Interviewer: The target is ureidoglycolate hydrolase: MSNKTLTALPLTAAAYAPYGDVIQARTDAKDITGANQGTAEKYHWTASIVNNHPNNGGKSNMCVFHCRPTKELPFKCKILERHPYSSQAFIPMNAGNTRGYLVIVALNGEDDKPDMSTLKAFICSNVQGVNYAAGIWHHPMIALEAETDFACLVHESGINQDDCQVVDVEEWIVDVPGYTA

The starting minibinder is: SARVERLIEKLRQILRENGADEEDEARVQELERQLAKIANSDESPEEKALDAIKLARDAAVLLYVMKRAARRRRR

The predicted pose of the binder on its target:
């Protein structure tokens, strides 16, 4: 019997749009202004940052994820997590020799569990950040070749079930073209 | 746009069943306004589809929030 398999795609804003935003300088952005007396361009609103914690409970947390590379490729995806009240942005901080990282996402289903029919995987370059829209199911960050630091912005209340929910999912084997473990 | 419309209908059902909070009513009205704006825009069909996808993300978040609030009040 065939295992459930998925091939990671190059990250693009169009393909990622159901799940969140791609953070990068892009010529197709609609709101670009000049800055720094002509030496910069500002790309506005590249990510929708959201805090919906009840009772104004969420506090902005700018933190750093120090991720070790996965030891196994193809990648075995067995869990997904979500932040139901907050978006979560990750921006690679150029952790040396890595070309990119892996993102695995799914929409929430009608049963309030991941809709595995919407499962997708993306190969993200080291000049692309991602923003998970609030409530989107995702695998924890996966570094591919080397230790990778990510700046992370998330709103947290300190109430575990409101901050992060983790579920076991049916195993999917994720092929990552161009990468070996 | 069909997904956004379904999500807004579910939000409206919650408001009807649980009494409208002024803030929640305003949030749902804003989603409805943005959907109408997409429908009436001069954008291409592909651009409209992308905008609707992003609006569905916002509607889905609000649905979770409002469902959770409704459960907490039913003690």
């Amino acid at each position: 019997m065939s295992n459930k398999t998925l091939t990671a795609l190059p990250l693009t804003a169009a393909a990622y749009a159901p799940y969140g935003d791609v953070i990068q300088a892009r010529t197709d952005a609609k709101d670009i202004t000049g800055a720094n007396q002509g030496t910069a361009e500002k790309y506005h609103w590249t990510a929708s940052i959201v805090n919906n914690h009840p009772n104004n409970g969420g506090k902005s947390n700018m933190c750093v994820f120090h991720c070790r590379p996965t030891k196994e490729l193809p990648f075995k995806c067995k869990i997904l997590e979500r932040h139901p009240y907050s978006s979560q942005a990750f921006i690679p901080m150029n952790a040396g020799n890595t070309r990119g990282y892996l993102v695995i996402v799914a929409l929430n289903g009608e049963d309030d569990k991941p809709d595995m029919s919407t499962l997708k995987a993306f190969i993200c370059s080291n000049v692309q950040g991602v923003n998970y829209a609030a409530g989107i199911w995702h695998h924890p960050m996966i570094a591919l070749e080397a230790e990778t630091d990510f700046a992370c912005l998330v709103h947290e209340s300190g109430i575990n079930q409101d901050d992060c929910q983790v579920v076991d999912v049916e195993e999917w084997i994720v092929d990552v073209p161009g990468y070996t473990a | 746009s069909a997904r956004v419309e379904r999500l807004i209908e579910k939000l409206r059902q919650i408001l009807r069943e649980n009494g409208a909070d002024e803030e929640d009513e305003a949030r749902v009205q804003e989603l409805e306004r943005q959907l109408a704006k997409i429908a009436n825009s001069d954008e291409s069909p592909e651009e409209k589809a992308l905008d609707a996808i992003k609006l569905a993300r916002d509607a889905a978040v609000l649905l979770y929030v409002m469902k959770r609030a409704a459960r907490r009040r039913r003690r």

Designer: Every structure here is a computed model, and every binding outcome a prediction, not a measurement.

Interviewer: How do you rate A60S as a change to the binder?

Designer: Most likely beneficial, so it becomes the working design. A60, in helix 3, has no steady target contact, while serine just grazes target N108. Binder R3 picks up target N108, G109 and E110, while K10, I53 and R57 lose contacts. With so mixed an exchange, the source of the gain is unclear.

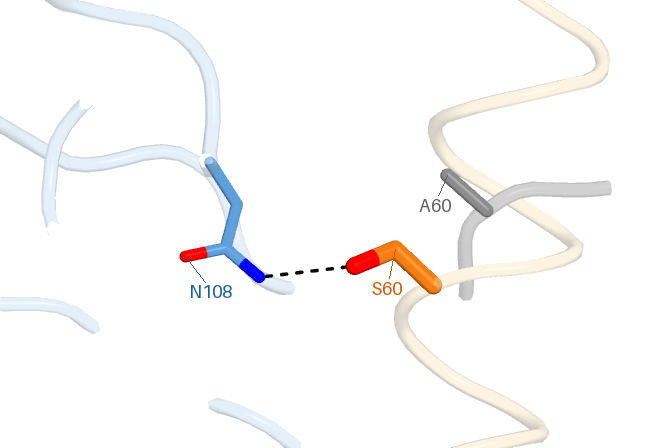
A60S beside target N108, with the old side chain gray, the new one orange and the target's residues blue. These views use one predicted model apiece and draw its polar contacts as dashes; a bond that most other predictions lack is treated as absent in the text.

Interviewer: Would you expect V61A to destabilise the complex?

Designer: No, the complex is likely stabilised, and the mutation is kept. Both side chains rest against target A134 from helix 3. With alanine, binder K10 regains its salt bridge to target E110, R27 hydrogen-bonds to target N52 and I53 returns to target A17, while R3's new contacts disappear. The smaller side chain may let the helix settle more comfortably.

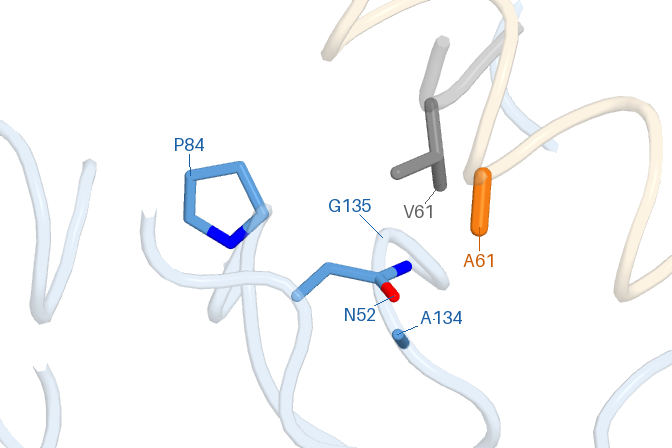
V61A with target N52, P84, A134 and G135.

Interviewer: True or false: the variant with K54E, R57F, A61L and V65Q binds less tightly than the working design.

Designer: True, far less tightly in the prediction, so it is dropped. All four sit in helix 3. Beforehand, K54 has no steady contact, R57 forms a salt bridge with target D21, A61 meets target A134, and V65 lies against target N52 and Y85. The variant cannot be placed reliably on the target, and no single mutation can be blamed.

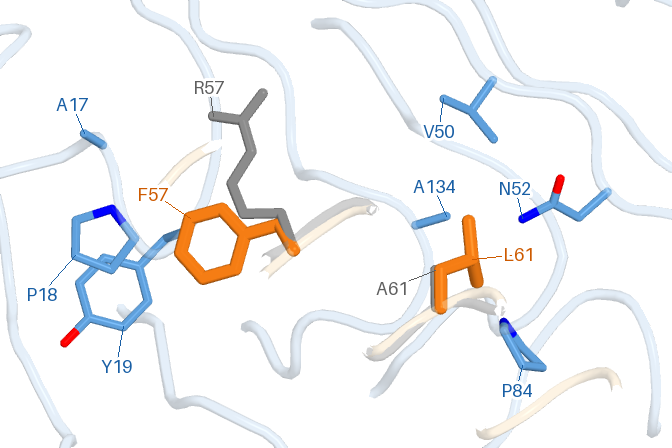
R57F and A61L laid onto the earlier design's pose, with target A17, P18, N52 and A134 among the residues shown.

Interviewer: How would you rate E22A?

Designer: Neutral, most likely, and it is not kept. This helix 2 position has no lasting contact with the target as glutamate or alanine, which may be why its charge is dispensable.

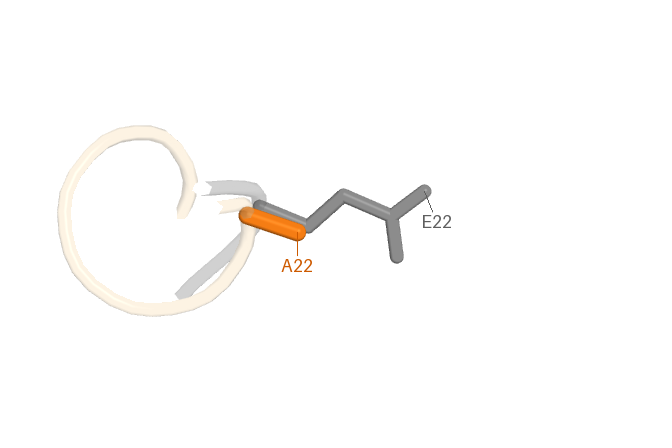
E22A, with no target residue close enough to be drawn.

Interviewer: Would L11I, D24N, E43G and I53A together destabilise the complex?

Designer: No, stability likely stays the same, as does the working design. Positions 11 and 24, in helices 1 and 2, remain off the interface. Glycine at loop position 43 gives up a salt bridge to target K30. In helix 3, A53 still meets target A17 and P18, suggesting that a small side chain suffices there.

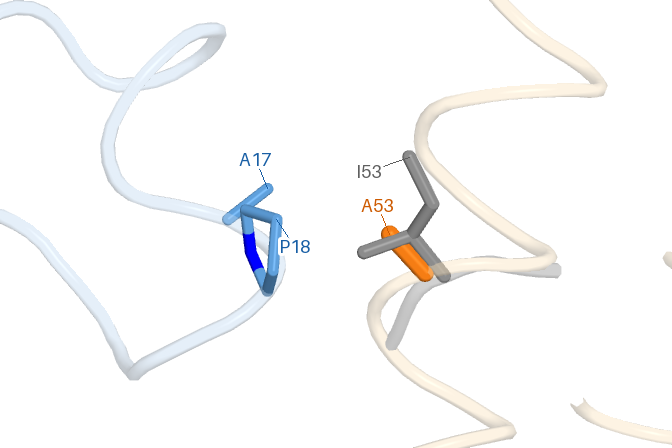
I53A with target A17 and P18.

Interviewer: True or false: V65W loosens binding.

Designer: True, predicted binding is far weaker, and valine stays. Tryptophan keeps this helix 3 position against target Y85 but loses target N52. Further along, binder R57 loses its hold on target G20 and hydrogen-bonds to the backbone of target P18, while I53 leaves target A17 and L50 moves in. I infer that the bulky ring shifts the whole helix.

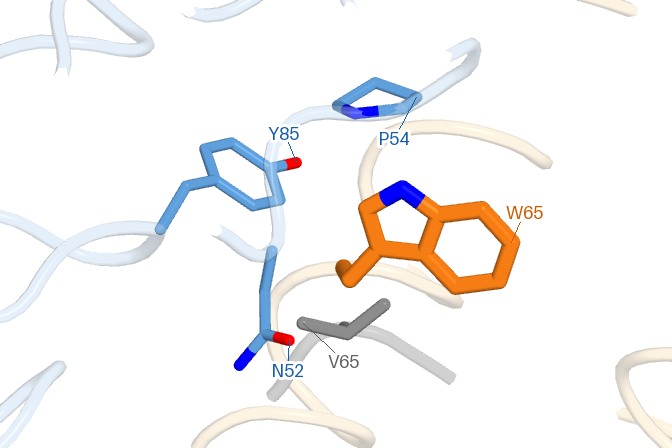
V65W with target N52, P54 and Y85.

Interviewer: Rate the combination of R3Q, E43D, L50V and I53F.

Designer: Most likely neutral, so none is carried forward. In helix 1, Q3 loses arginine's faint touch on target L107. D43 retains the negative charge and the salt bridge to target K30. In helix 3, V50 rests on target A17, which leucine only skims, and F53 covers target A17 and P18 as isoleucine does. That small nonpolar patch seems to accept different shapes.

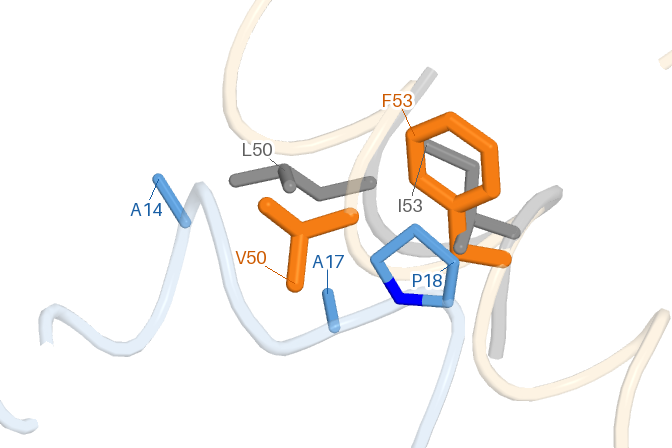
I53F and L50V with target A14, A17 and P18.

Interviewer: Would you expect R6K, E43S, L50I and R57M to destabilise the complex?

Designer: Yes, likely severely, and the variant is discarded. No dependable binding arrangement emerges. In the working design, R6 in helix 1 has no steady contact, E43 pairs with target K30, and L50 skims target A14 and A17. R57 pairs with target D21 and hydrogen-bonds to the backbone of target A17 and G20. Methionine can do neither, making R57M the main suspect, though this variant does not isolate it.

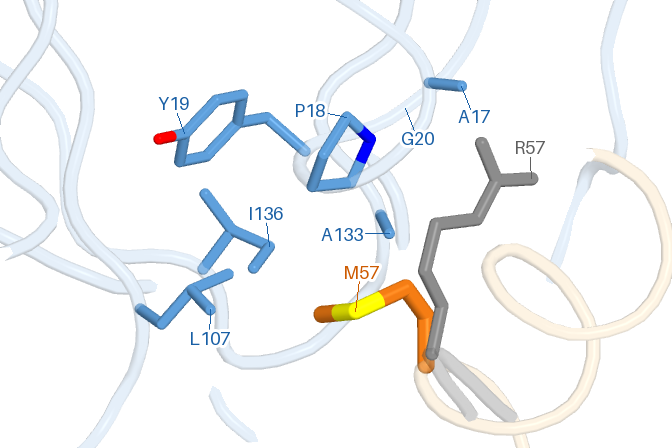
R57M with target A17, P18, Y19, G20, L107, A133 and I136.

Interviewer: True or false: the I53K variant binds less tightly.

Designer: False; predicted binding is roughly equal, and isoleucine stays. Lysine loses target A17 but still lies against target P18, presumably using the hydrocarbon part of its side chain. Binder Y64 also loses a contact with target D112, at no apparent cost.

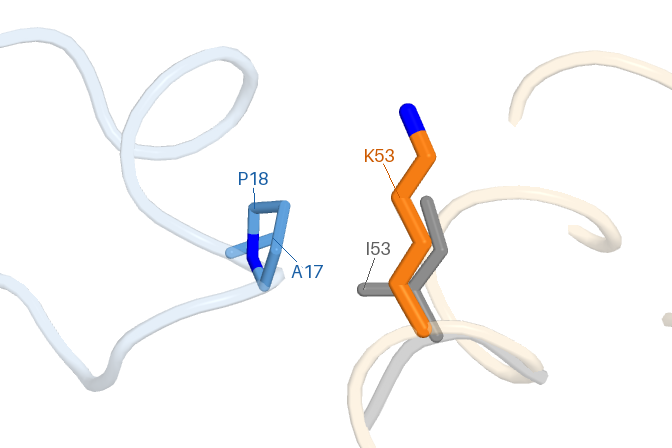
I53K with target A17 and P18.

Interviewer: How do you rate E43A?

Designer: Probably neutral, and it is not adopted. Alanine removes the loop's salt bridge to target K30, while binder R68 gains one to target D162. That could be compensation, but the earlier variant containing E43G also loses the K30 pairing without harm, so it looks optional.

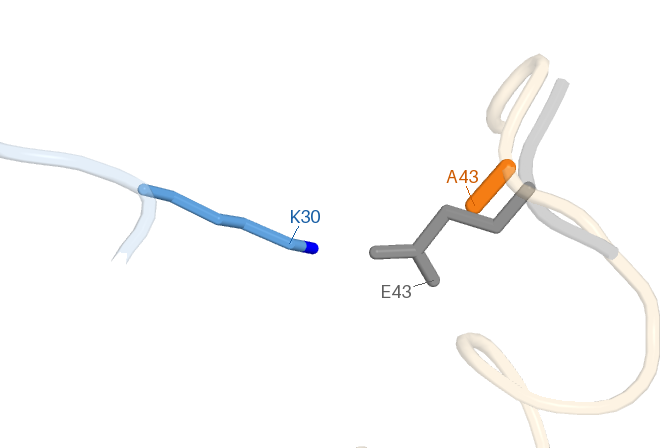
E43A with target K30.

Interviewer: Should R72L destabilise the complex?

Designer: No, stability is likely unchanged, and the working design stands. R72, near the end of helix 3, forms a salt bridge with target D162, whereas leucine finds no steady partner. Charge pairs at an interface's edge often add little because water competes for them, which may apply here.

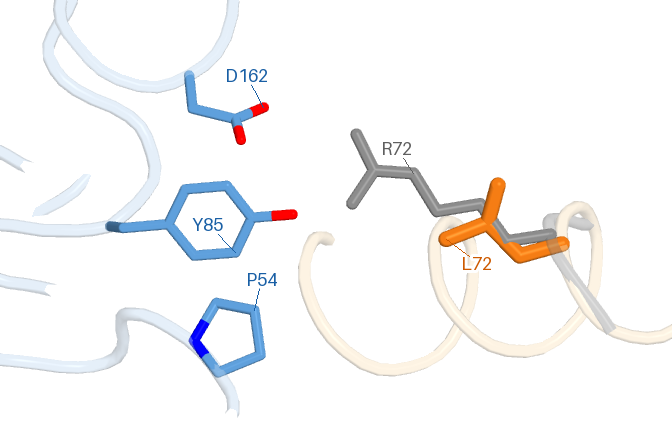
R72L with target P54, Y85 and D162.

Interviewer: True or false: R57Y weakens binding.

Designer: True, the predicted loss is large, and arginine stays. R57 lies against target P18, G20 and A133, donates hydrogen bonds to the backbone of target A17 and G20, and pairs with target D21. With tyrosine, the binder has no reliable placement. This mutation isolates the position, and suggests that a neutral ring cannot replace arginine's reach, positive charge and hydrogen bonding.

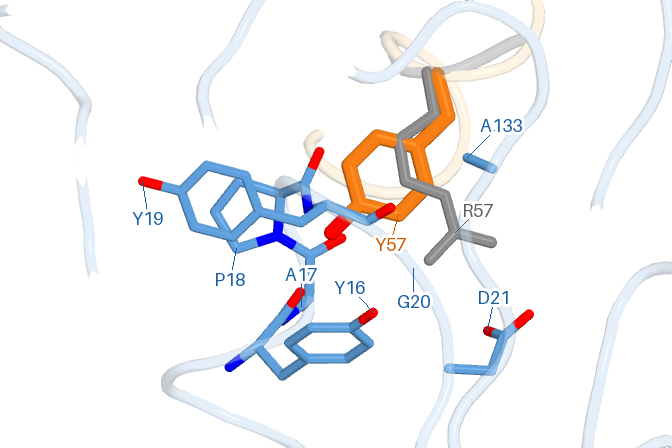
R57Y laid onto the earlier design's pose, with target Y16 through D21 and A133.

Interviewer: What is your rating of N18D?

Designer: Neutral, most likely, so it is left out. Neither asparagine nor aspartate engages the target from this helix 1 position. Binder Y64 again loses target D112, with no evident consequence.

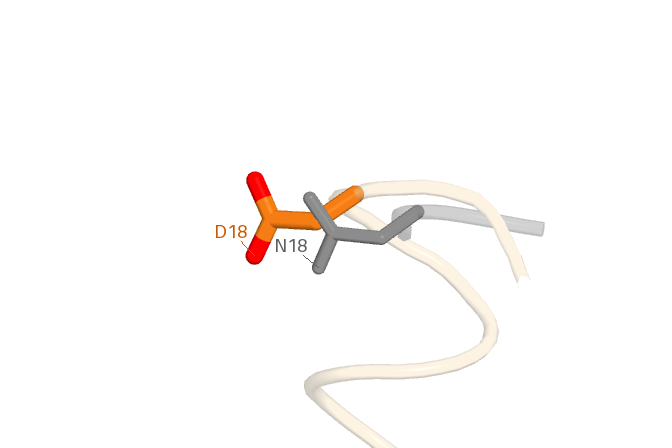
N18D, with no target residue near enough to be shown.

Interviewer: Would you expect A61G to destabilise the complex?

Designer: Yes, it is likely destabilised, so alanine stays. Its methyl group sits against target A134, whereas glycine only brushes A134 and target N52. Binder R57 also loses target P18, and new contacts from binder E23, R27 and R68 do not appear to compensate. Glycine may leave a gap, and it generally makes helices less stable.

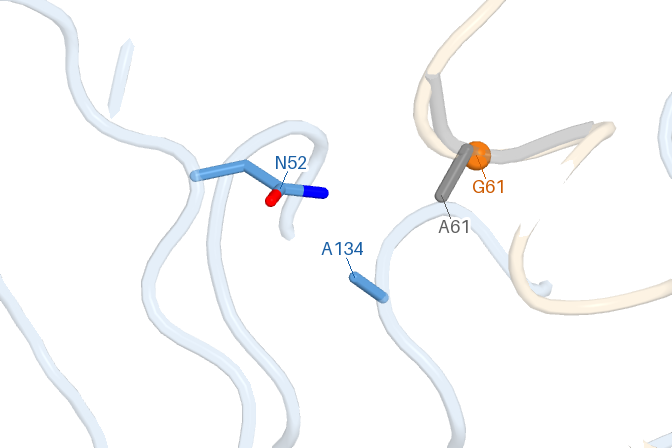
A61G with target N52 and A134.

Interviewer: True or false: the L50Y variant binds less tightly than the working design.

Designer: False; binding is expected to be about equal, and leucine is retained. Tyrosine turns a glancing contact with target A14 and A17 into a firmer one with A17, and binder R68 pairs with target D162. These added contacts bring no clear benefit.

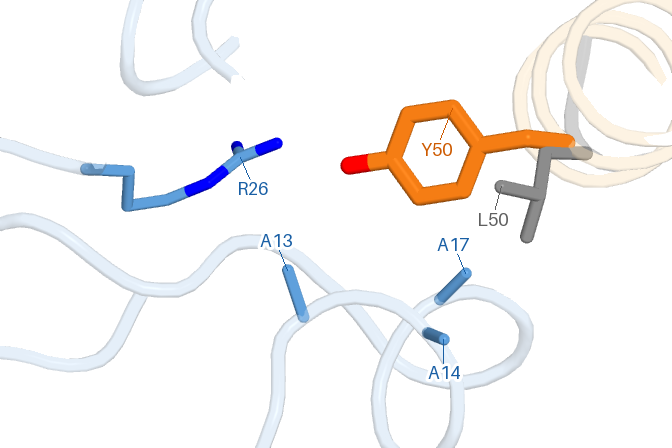
L50Y with target A13, A14, A17 and R26.

Interviewer: Rate K10R, D24F, R68E and R75Q together.

Designer: Beneficial, most likely, and all four join the working design. R10 in helix 1 keeps lysine's salt bridge to target E110. Position 24 in helix 2 and position 75 in the tail have no steady contact before or after. In helix 3, R68 grazes target Y85 and D162, and E68 only Y85. Binder Y64 loses target D112. These contacts do not explain the gain, and no one mutation can take the credit.

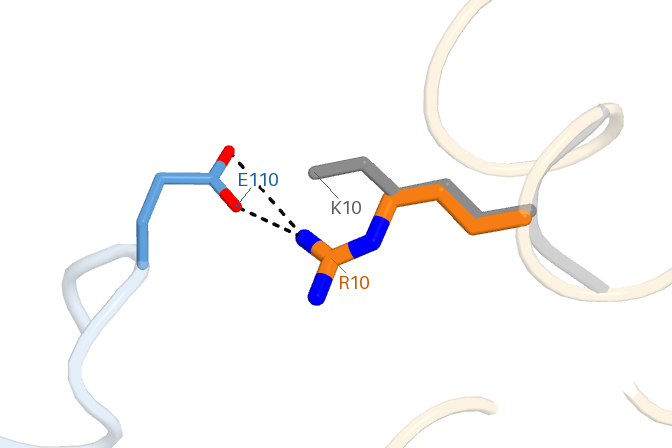
K10R with target E110.

Interviewer: Which design comes out best overall?

Designer: The one carrying K10R, D24F, A60S, V61A, R68E and R75Q. It is predicted to bind far better than the starting design, with a confidently modelled interface. Its sequence is: SARVERLIERLRQILRENGADEEFEARVQELERQLAKIANSDESPEEKALDAIKLARDASALLYVMKEAARRRRQ

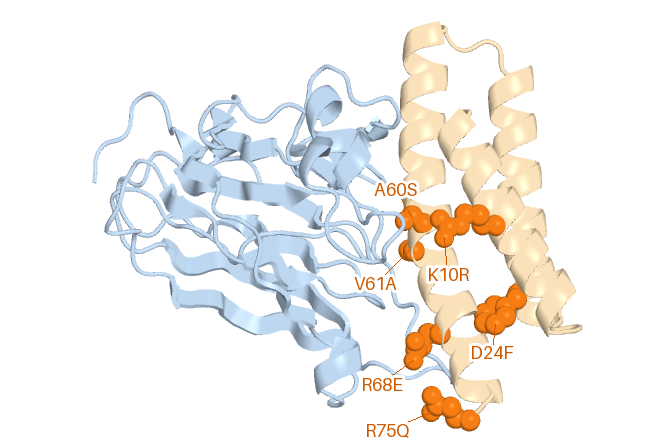
The whole final complex, with the target pale blue, the binder pale orange and side chains that differ from the start as orange spheres.

Interviewer: What does this target want from a binder?

Designer: The predictions favor an interface carried by helix 3, with arginine at 57 to meet target D21 and the neighbouring backbone. At 61, facing target A134, they favor alanine over both valine and glycine. At 65, compact valine suits target N52 and Y85 far better than tryptophan. Serine is preferred to alanine at 60, for unclear reasons.

Binder Y64 lies against target R82, P84 and Y85 and hydrogen-bonds to target Q165, while binder R27 hydrogen-bonds to target N52. Neither is varied, so their importance is only inferred. A positive residue at 10 pairs with target E110, but K10R, D24F, R68E and R75Q are supported only as a set.

Binder positions 50 and 53 tolerate varied side chains, and the salt bridges from 43 and 72 each appear dispensable. What the predictions disfavor is replacing R57, putting a bulky ring at 65, or trimming 61 all the way to glycine.